Researcher: The target is a DUF61 family protein from the TACK group.

Target sequence: MVLRLRIRVCCDKKCVEGLGIANSGFAGKEPEIALPQELVRELIGEEPSVILVERVLADGSRALLPRLSNFLNAYLVTEDRVEGPVRSYAYITKGRFILLNDALLSRLRVVIIDPFEGVWCFRDELGKRERRGA

Starting nanobody, numbered sequentially along the chain: EVQLVESGGGVVQPGRSLRLSCAASGFSIELSSMHWVRQAPGKGLEWIGNIDTLGYTSYNPSLKSLVTISRDDSTNTLYLQMNSLRAEDTAIYYCARAKGFWASSRDFDYWGKGTLVTVSS

The two are predicted to dock like this:
Amino acid sequence: MVLRLRIRVCCDKKCVEGLGIANSGFAGKEPEIALPQELVRELIGEEPSVILVERVLADGSRALLPRLSNFLNAYLVTEDRVEGPVRSYAYITKGRFILLNDALLSRLRVVIIDPFEGVWCFRDELGKRERRGA
Amino acid sequence: EVQLVESGGGVVQPGRSLRLSCAASGFSIELSSMHWVRQAPGKGLEWIGNIDTLGYTSYNPSLKSLVTISRDDSTNTLYLQMNSLRAEDTAIYYCARAKGFWASSRDFDYWGKGTLVTVSS
Repeated sequence: MVLRLRIRVCCDKKCVEGLGIANSGFAGKEPEIALPQELVRELIGEEPSVILVERVLADGSRALLPRLSNFLNAYLVTEDRVEGPVRSYAYITKGRFILLNDALLSRLRVVIIDPFEGVWCFRDELGKRERRGA
Repeated sequence: EVQLVESGGGVVQPGRSLRLSCAASGFSIELSSMHWVRQAPGKGLEWIGNIDTLGYTSYNPSLKSLVTISRDDSTNTLYLQMNSLRAEDTAIYYCARAKGFWASSRDFDYWGKGTLVTVSS
């Protein structure tokens, strides 16, 4: 079981929403988000401006991954609260879920209480309120 | 618990094609970098390729024209398609999960038991 959060992602004045995976092991020093191709098409269009980012693989070979050239603004949307914006780098995933890295989650003030049961809260709610994933 | 179980190995004639499967349980392959590795008799491990957490594939340059890696997220299964098989492709084939979100060199936390492919006339 994974924690799913309702995420709004905006480029300029246009926004899309989707379910983001919060406990994927996606880590980094800066806020990062991976967006499904369908959401990128809806948000930006068929030919988004990308930078190819080089990654070194297990055998020393290299892979180039598309990252959007512009930052996106990410929001965590709940029934009673919207947290954000957080400026984030964005990768394009061929998978079906939005992926959220740990730096982005920290800036959205997410505390994961029970990753198996999908229990979480905002940082200012710790010890006071628990929430379930979307 | 994390498990990886390879299947589809066997004896195959040279020039034929074969598709291997790796059934994963205990985690979602869509959220992992998944790899194929083989070991020929008396040889070391040879990396075949991967499909990363974003769905992009990379391959060993010496094998790139002969293999294709794919996954089916709904069945949590990783595949290796091999074409134009040769006697030198005889090996035990393993699937493996890389540690961390991004593929990193040779840092696999879980391996399957392997499936034997024998290319023989």

Modeller: All the structures and binding changes here come from a computational model, not from measurement.

Researcher: Binder L54, in CDR2, rests against target Y91 and T93 and shares a backbone hydrogen bond with K94. Can the L54I variant out-bind the starting design?

Modeller: No, it is predicted to fall far short, with no reliable bound arrangement. Isoleucine is just as hydrophobic but branches nearer the backbone, so shape may matter here. We keep the starting design.

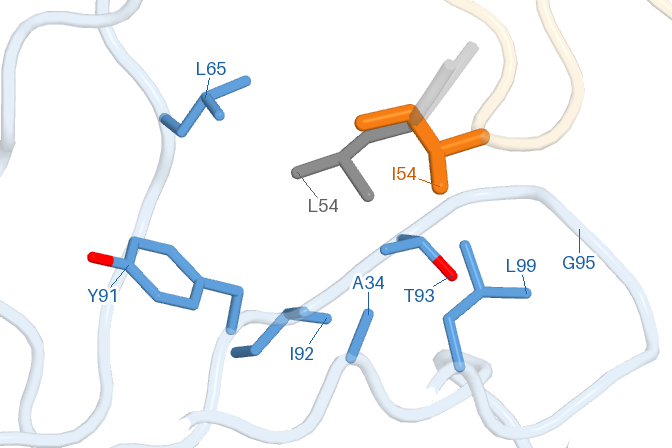
Binder L54I near target Y91, I92 and T93, with the old side chain gray, the new one orange and target residues blue. The close-ups each come from a single predicted structure, whose polar contacts are dashed; the text goes by what most predictions agree on, which may be fewer bonds.

Researcher: Tell me what L54T with S105L does to affinity. Binder S105, in CDR3, lies against target A58.

Modeller: It lowers predicted affinity sharply and leaves the pose uncertain. Threonine may cover target Y91 and T93 less well than leucine, though either substitution could be responsible.

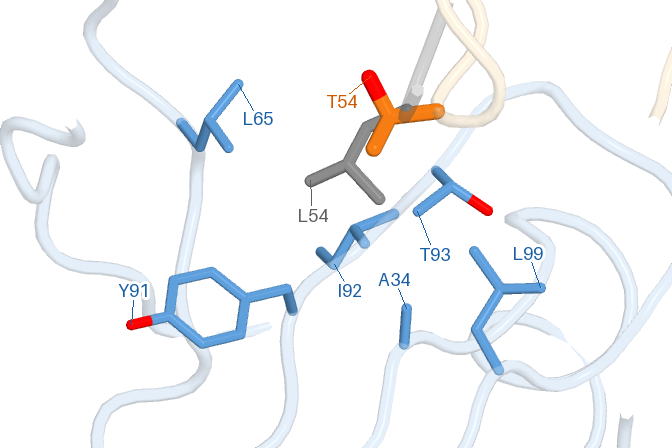
Binder L54T beside target L65, Y91 and T93.

Researcher: Binder S58, in CDR2, only grazes target L57 and A63. Does S58Y weaken or strengthen binding?

Modeller: It strengthens predicted binding, so S58Y is carried forward. Tyrosine settles against both residues, probably because its ring reaches a nonpolar patch that serine leaves mostly uncovered. Elsewhere, binder W47 gains contact with target A58, binder L54 meets target L65, and binder A103 forms a backbone hydrogen bond with target A58.

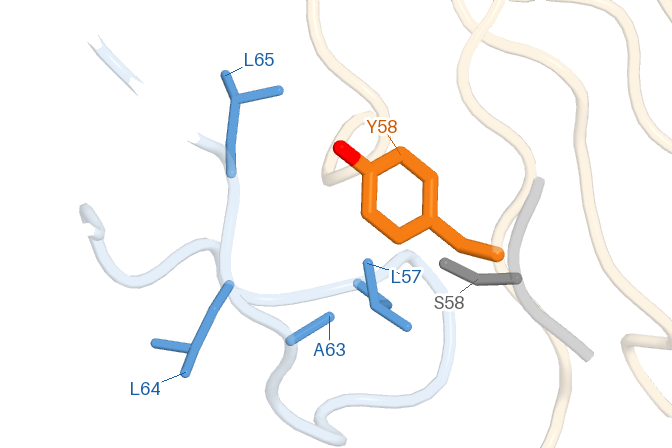
Binder S58Y with target L57, A63, L64 and L65.

Researcher: Binder F101, in CDR3, contacts target G25, F26 and L99. Where does F101L land relative to the best design so far?

Modeller: Below it in predicted binding. Leucine merely brushes target N23, S24 and G25, suggesting that this surface suits the broader aromatic ring. Binder D52 and Y58 gain interactions with target R55, but binder A103 loses its backbone bond to target A58.

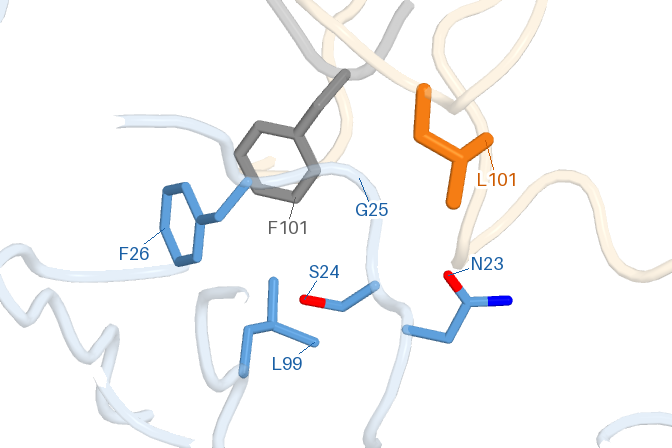
Binder F101L near target N23, G25, F26 and L99.

Researcher: Does L54I with A103S reduce affinity? Binder L54 now touches target L65 as well as Y91 and T93, and binder A103 has that bond to target A58.

Modeller: Yes, it reduces predicted affinity greatly, and no dependable pose emerges. L54I is already costly alone in the starting design, so this says little about A103S.

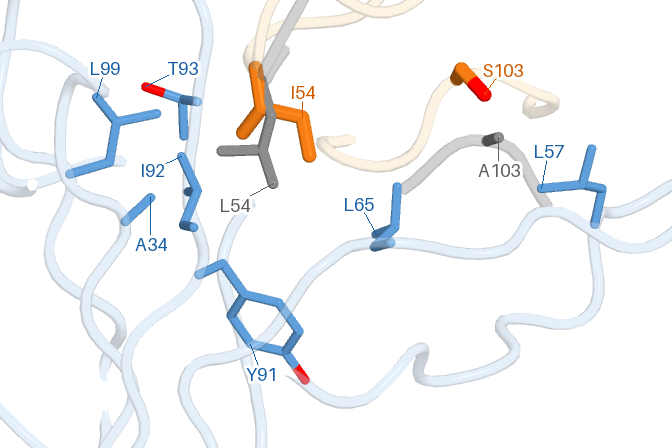
Binder L54I and A103S with target L57, L65, Y91 and T93.

Researcher: Binder S104, in CDR3, sits against target V56. Can S104R out-bind the best design so far?

Modeller: No, its modelled binding is far weaker. A long, charged arginine may be hard to accommodate beside that valine, but the pose is too uncertain to show a clash.

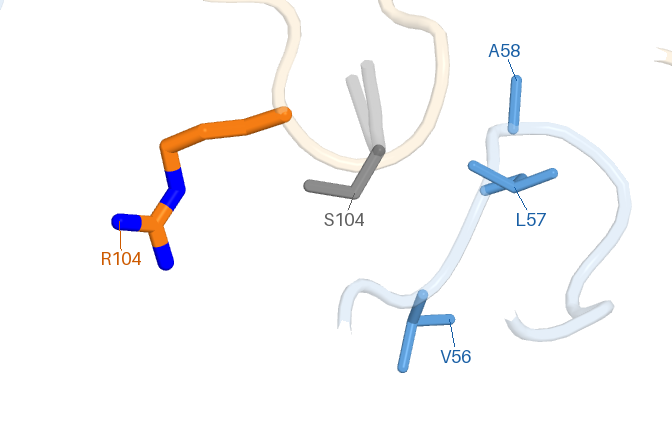
Binder S104R laid onto the earlier design's pose, beside target V56, L57 and A58.

Researcher: Binder H35, in CDR1, lightly touches target A58, while binder Y58 covers target L57 and A63. Tell me what H35V with Y58M does to affinity.

Modeller: Predicted affinity drops steeply, with no trustworthy placement. Losing the ring could undo its packing, and valine could alter how the binder's loops are supported. The two effects can't be separated.

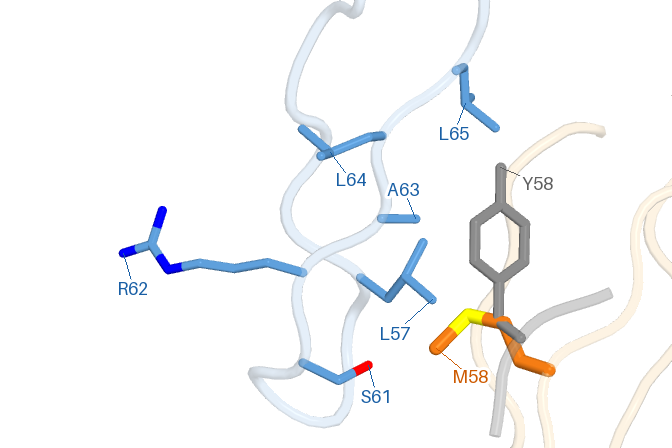
Binder Y58M near target L57, A63 and L65.

Researcher: Does S104Y with R106Y weaken or strengthen binding? Binder S104 meets target V56, and binder R106 contacts target A58 and D59, hydrogen bonding to the A58 backbone.

Modeller: It weakens predicted binding greatly, and the new contacts are unresolved. As with S104R, bulk at binder position 104 may be the difficulty, although this pair doesn't isolate it.

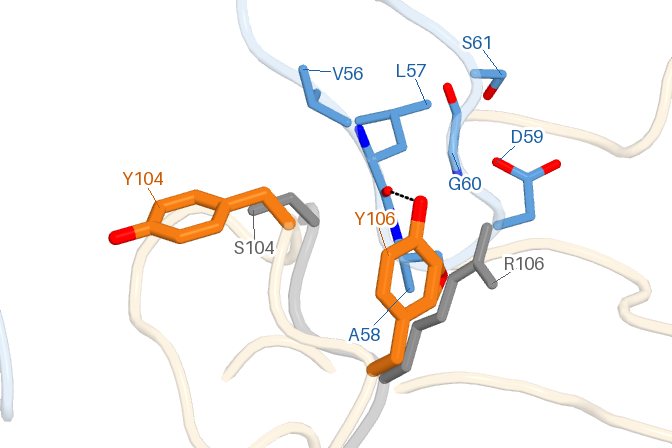
Binder S104Y and R106Y with target V56, A58 and D59.

Researcher: Where does a design with E30Y, L54S and S104Y land? Binder E30, in CDR1, forms a salt bridge with target R96. Binder L54 contacts target L65, Y91 and T93, and binder S104 touches target V56.

Modeller: Far below the best design so far, in a prediction that gives no firm pose. It removes a charge partner, shrinks a hydrophobic contact and enlarges a small residue, and any of those could contribute.

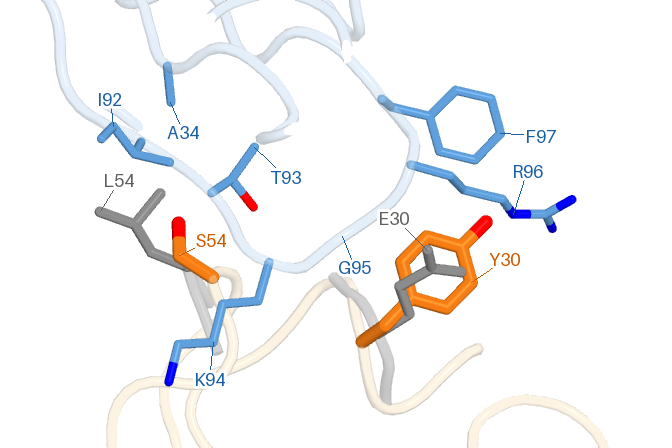
Binder L54S and E30Y laid onto the earlier design's pose, near target T93, K94 and R96.

Researcher: Binder W102, in CDR3, lies against target F26, R55, L65 and Y91, and binder A103 bonds to the backbone of target A58. Does W102L with A103N reduce affinity?

Modeller: Yes, predicted affinity falls. Leucine only skims target A27, and asparagine finds no lasting contact. Binder L31 gains contact with target I21, but binder Y56 loses target P66. Binder F101 trades its packing against target G25 and L99 for a backbone bond to G25. Losing the broad tryptophan ring is a plausible cause, though A103N may share the blame.

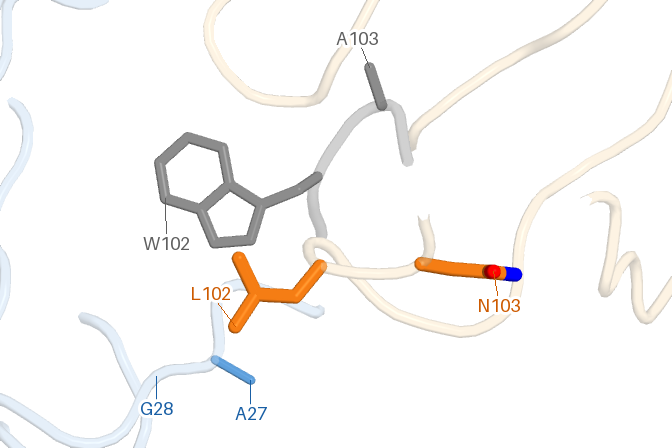
Binder W102L and A103N near target A27 and G28, with the old binder laid onto the new pose.

Researcher: Can Y58E, A98G and F101L together out-bind the best design so far? Binder Y58 covers target L57 and A63, binder F101 meets target G25, F26 and L99, and binder A98, in CDR3, makes no consistent contact.

Modeller: No, the design is predicted to fall far short and can't be placed with confidence. F101L is unfavorable alone, and glutamate would bring charge to a nonpolar patch. The part played by A98G is unknown.

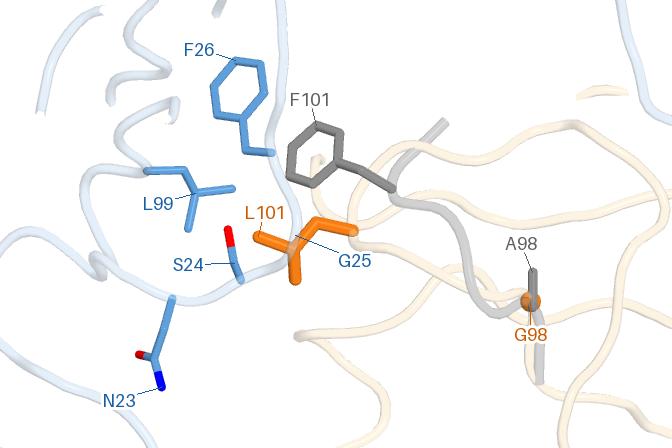
Binder F101L and A98G laid onto the earlier design's pose, near target G25, F26 and L99.

Researcher: Tell me what L54E with Y56E does to affinity. Binder L54 sits against target L65, Y91 and T93. Nearby, binder Y56 contacts target L65, P66 and K94 and hydrogen bonds to the I92 backbone.

Modeller: It lowers computed affinity drastically, leaving no credible pose. Two carboxylates are probably poor replacements for side chains that cover partly hydrophobic surface, since burying charge costs favorable interactions with water.

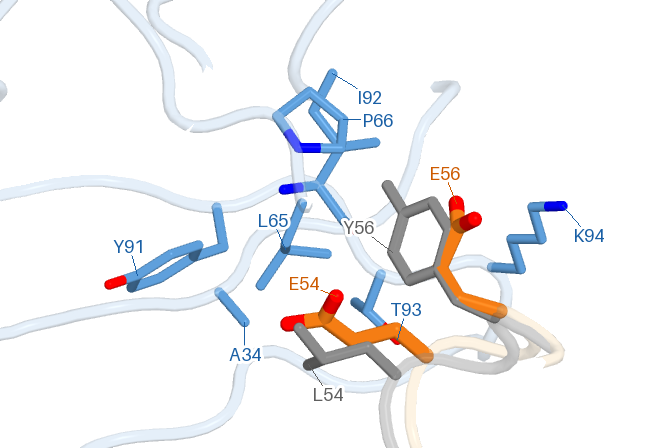
Binder L54E and Y56E laid onto the earlier design's pose, beside target L65, Y91 and K94.

Researcher: Binder Y56 has those same contacts, and binder S104 rests on target V56. Does Y56P with S104G weaken or strengthen binding?

Modeller: It weakens modelled binding severely, and the geometry is uncertain. Proline removes the aromatic ring and hydroxyl and may distort CDR2, while glycine may loosen CDR3.

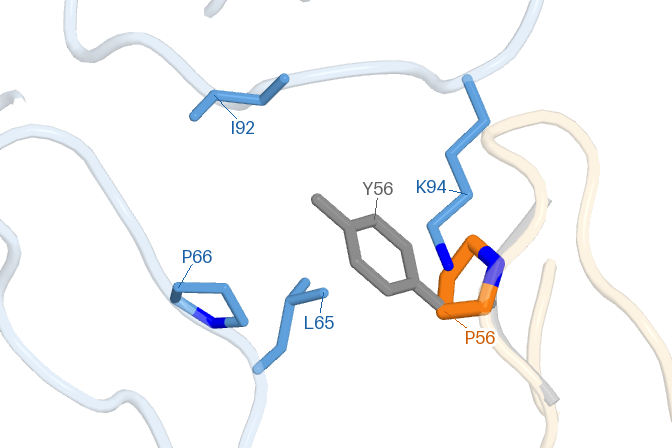
Binder Y56P laid onto the earlier design's pose, with target L65, P66, I92 and K94.

Researcher: Where does the combination of L31Y, L54I and S105F land? Binder L31, in CDR1, brushes target V2, I21 and L99, binder S105 grazes target A58, and binder L54 still meets target L65, Y91 and T93.

Modeller: Far below the best design so far in predicted binding, without a reliable pose. L54I could account for that, so neither new aromatic residue can be judged separately.

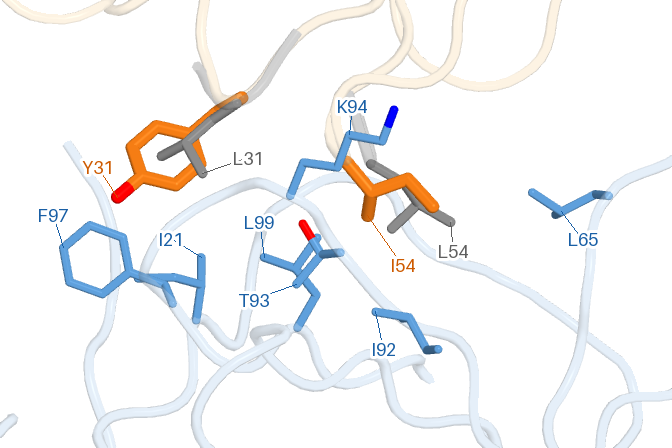
Binder L54I and L31Y laid onto the earlier design's pose, near target I21, T93 and L99.

Researcher: Does Y58F reduce affinity? It takes the hydroxyl off the binder ring that covers target L57 and A63.

Modeller: No, predicted affinity stays about the same. Phenylalanine keeps both contacts, which suggests the ring matters more than the hydroxyl. Tyrosine stays in the design.

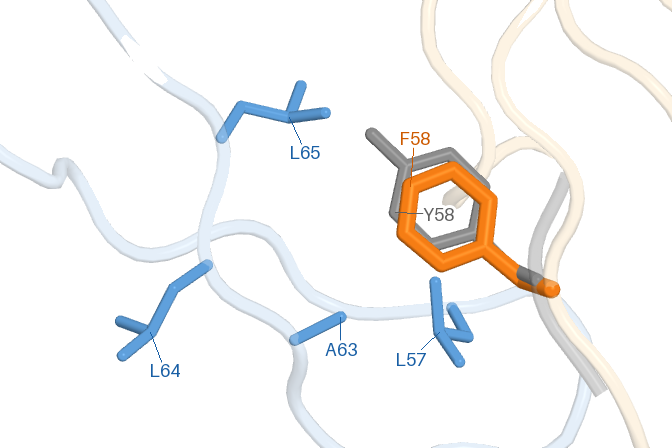
Binder Y58F beside target L57 and A63.

Researcher: Binder T53, in CDR2, makes only glancing contact with target T93 and L99. Can T53G out-bind the best design so far?

Modeller: No, the prediction is roughly a tie, so T53G isn't kept. Glycine has the same faint contacts, implying that the threonine side chain adds little.

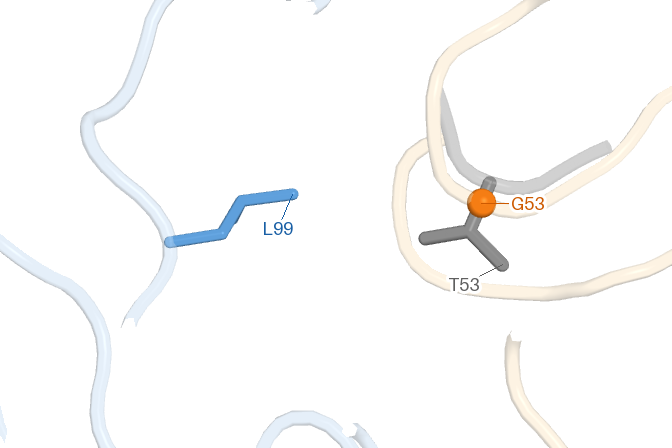
Binder T53G near target L99.

Researcher: Tell me what S33D with T53L does to affinity. Binder S33, in CDR1, has no stable target contact, and binder T53 just skims target T93 and L99.

Modeller: It raises predicted affinity, and both are carried forward. Leucine reaches target F26, while aspartate lightly touches target R55. Binder D52 gains a salt bridge to that arginine, and binder F101 gains target R55 and L65 while losing its packing against G25. Binder L54 and Y56 lose target L65 and P66, respectively. Added hydrophobic contact and negative charge near the arginine may both help, but neither substitution is isolated.

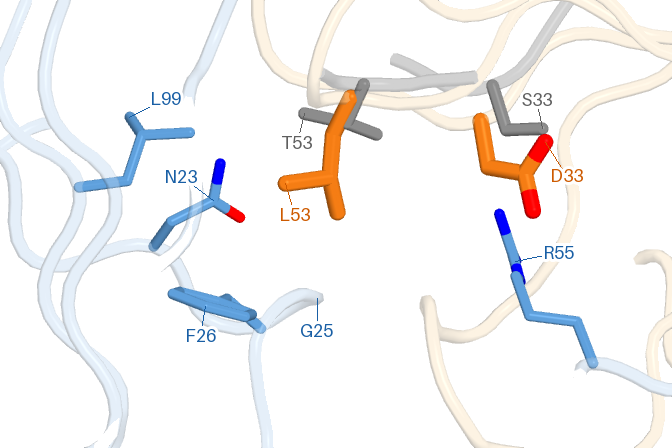
Binder T53L and S33D with target G25, F26 and R55.

Researcher: Do A98G, S105E and R106Y together weaken or strengthen binding? Binder A98 has no regular target partner. Binder S105 and R106 now both hydrogen bond to the backbone of target A58, and R106 also rests against it.

Modeller: They strengthen predicted binding, and all three are kept. Glutamate lies along target A58, D59 and G60. Tyrosine contacts target A58 and bonds to it backbone to backbone, while glycine still has no steady partner. Binder F108 also reaches target A58, and binder P61 loses target S61. A closer fit around this target loop may explain the gain, though no single substitution can take the credit.

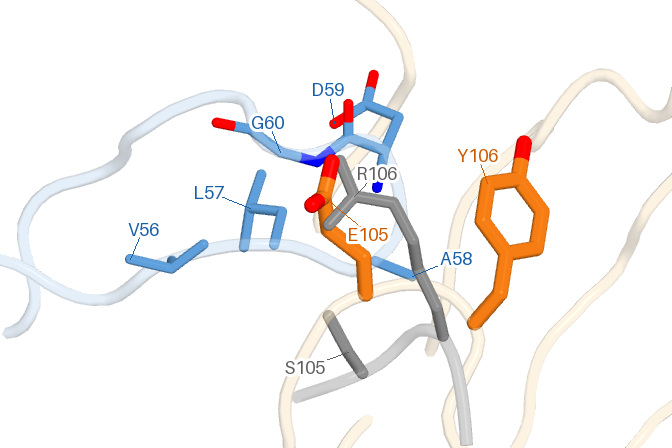
Binder S105E and R106Y beside target A58, D59 and G60.

Researcher: Which design is best overall?

Modeller: The one carrying S33D, T53L, S58Y, A98G, S105E and R106Y. It is predicted to bind far better than the starting design, and its interface is modelled with confidence.

Its sequence: EVQLVESGGGVVQPGRSLRLSCAASGFSIELSDMHWVRQAPGKGLEWIGNIDLLGYTYYNPSLKSLVTISRDDSTNTLYLQMNSLRAEDTAIYYCARGKGFWASEYDFDYWGKGTLVTVSS

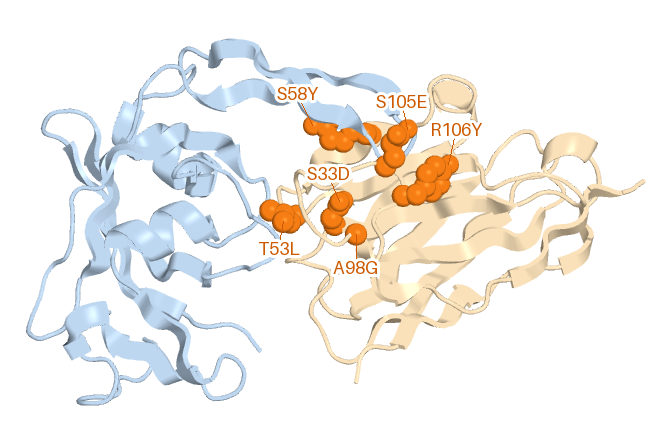
The whole final complex, with the target pale blue, the binder pale orange and side chains that differ from the start as orange spheres.

Researcher: What does this target want from a binder?

Modeller: The predictions favor well-fitted hydrophobic and aromatic side chains in CDR2 and CDR3. In CDR2, that means leucine at binder position 54 against target Y91 and T93, and a ring at binder position 58, tyrosine or phenylalanine, over target L57 and A63. In CDR3, they favor binder F101 against target F26, R55 and L65. Binder Y56, bonded to the backbone of target I92, and binder W102, against target E32, R55, L65 and Y91, also look worth keeping, though they are only replaced alongside other substitutions.

Around that core, the favored design pairs binder E30 with target R96 and binder D52 with target R55. Binder D33 and L53 are favored as a pair, and binder G98, E105 and Y106 as a group, with the last two lining the target loop at A58.

The predictions argue against isoleucine at binder position 54, leucine at 101 and arginine at 104. Less directly, they also discourage polar replacements at 54, loss of the rings at 56, 58 and 102, and trading the small serine at 104 for tyrosine or glycine.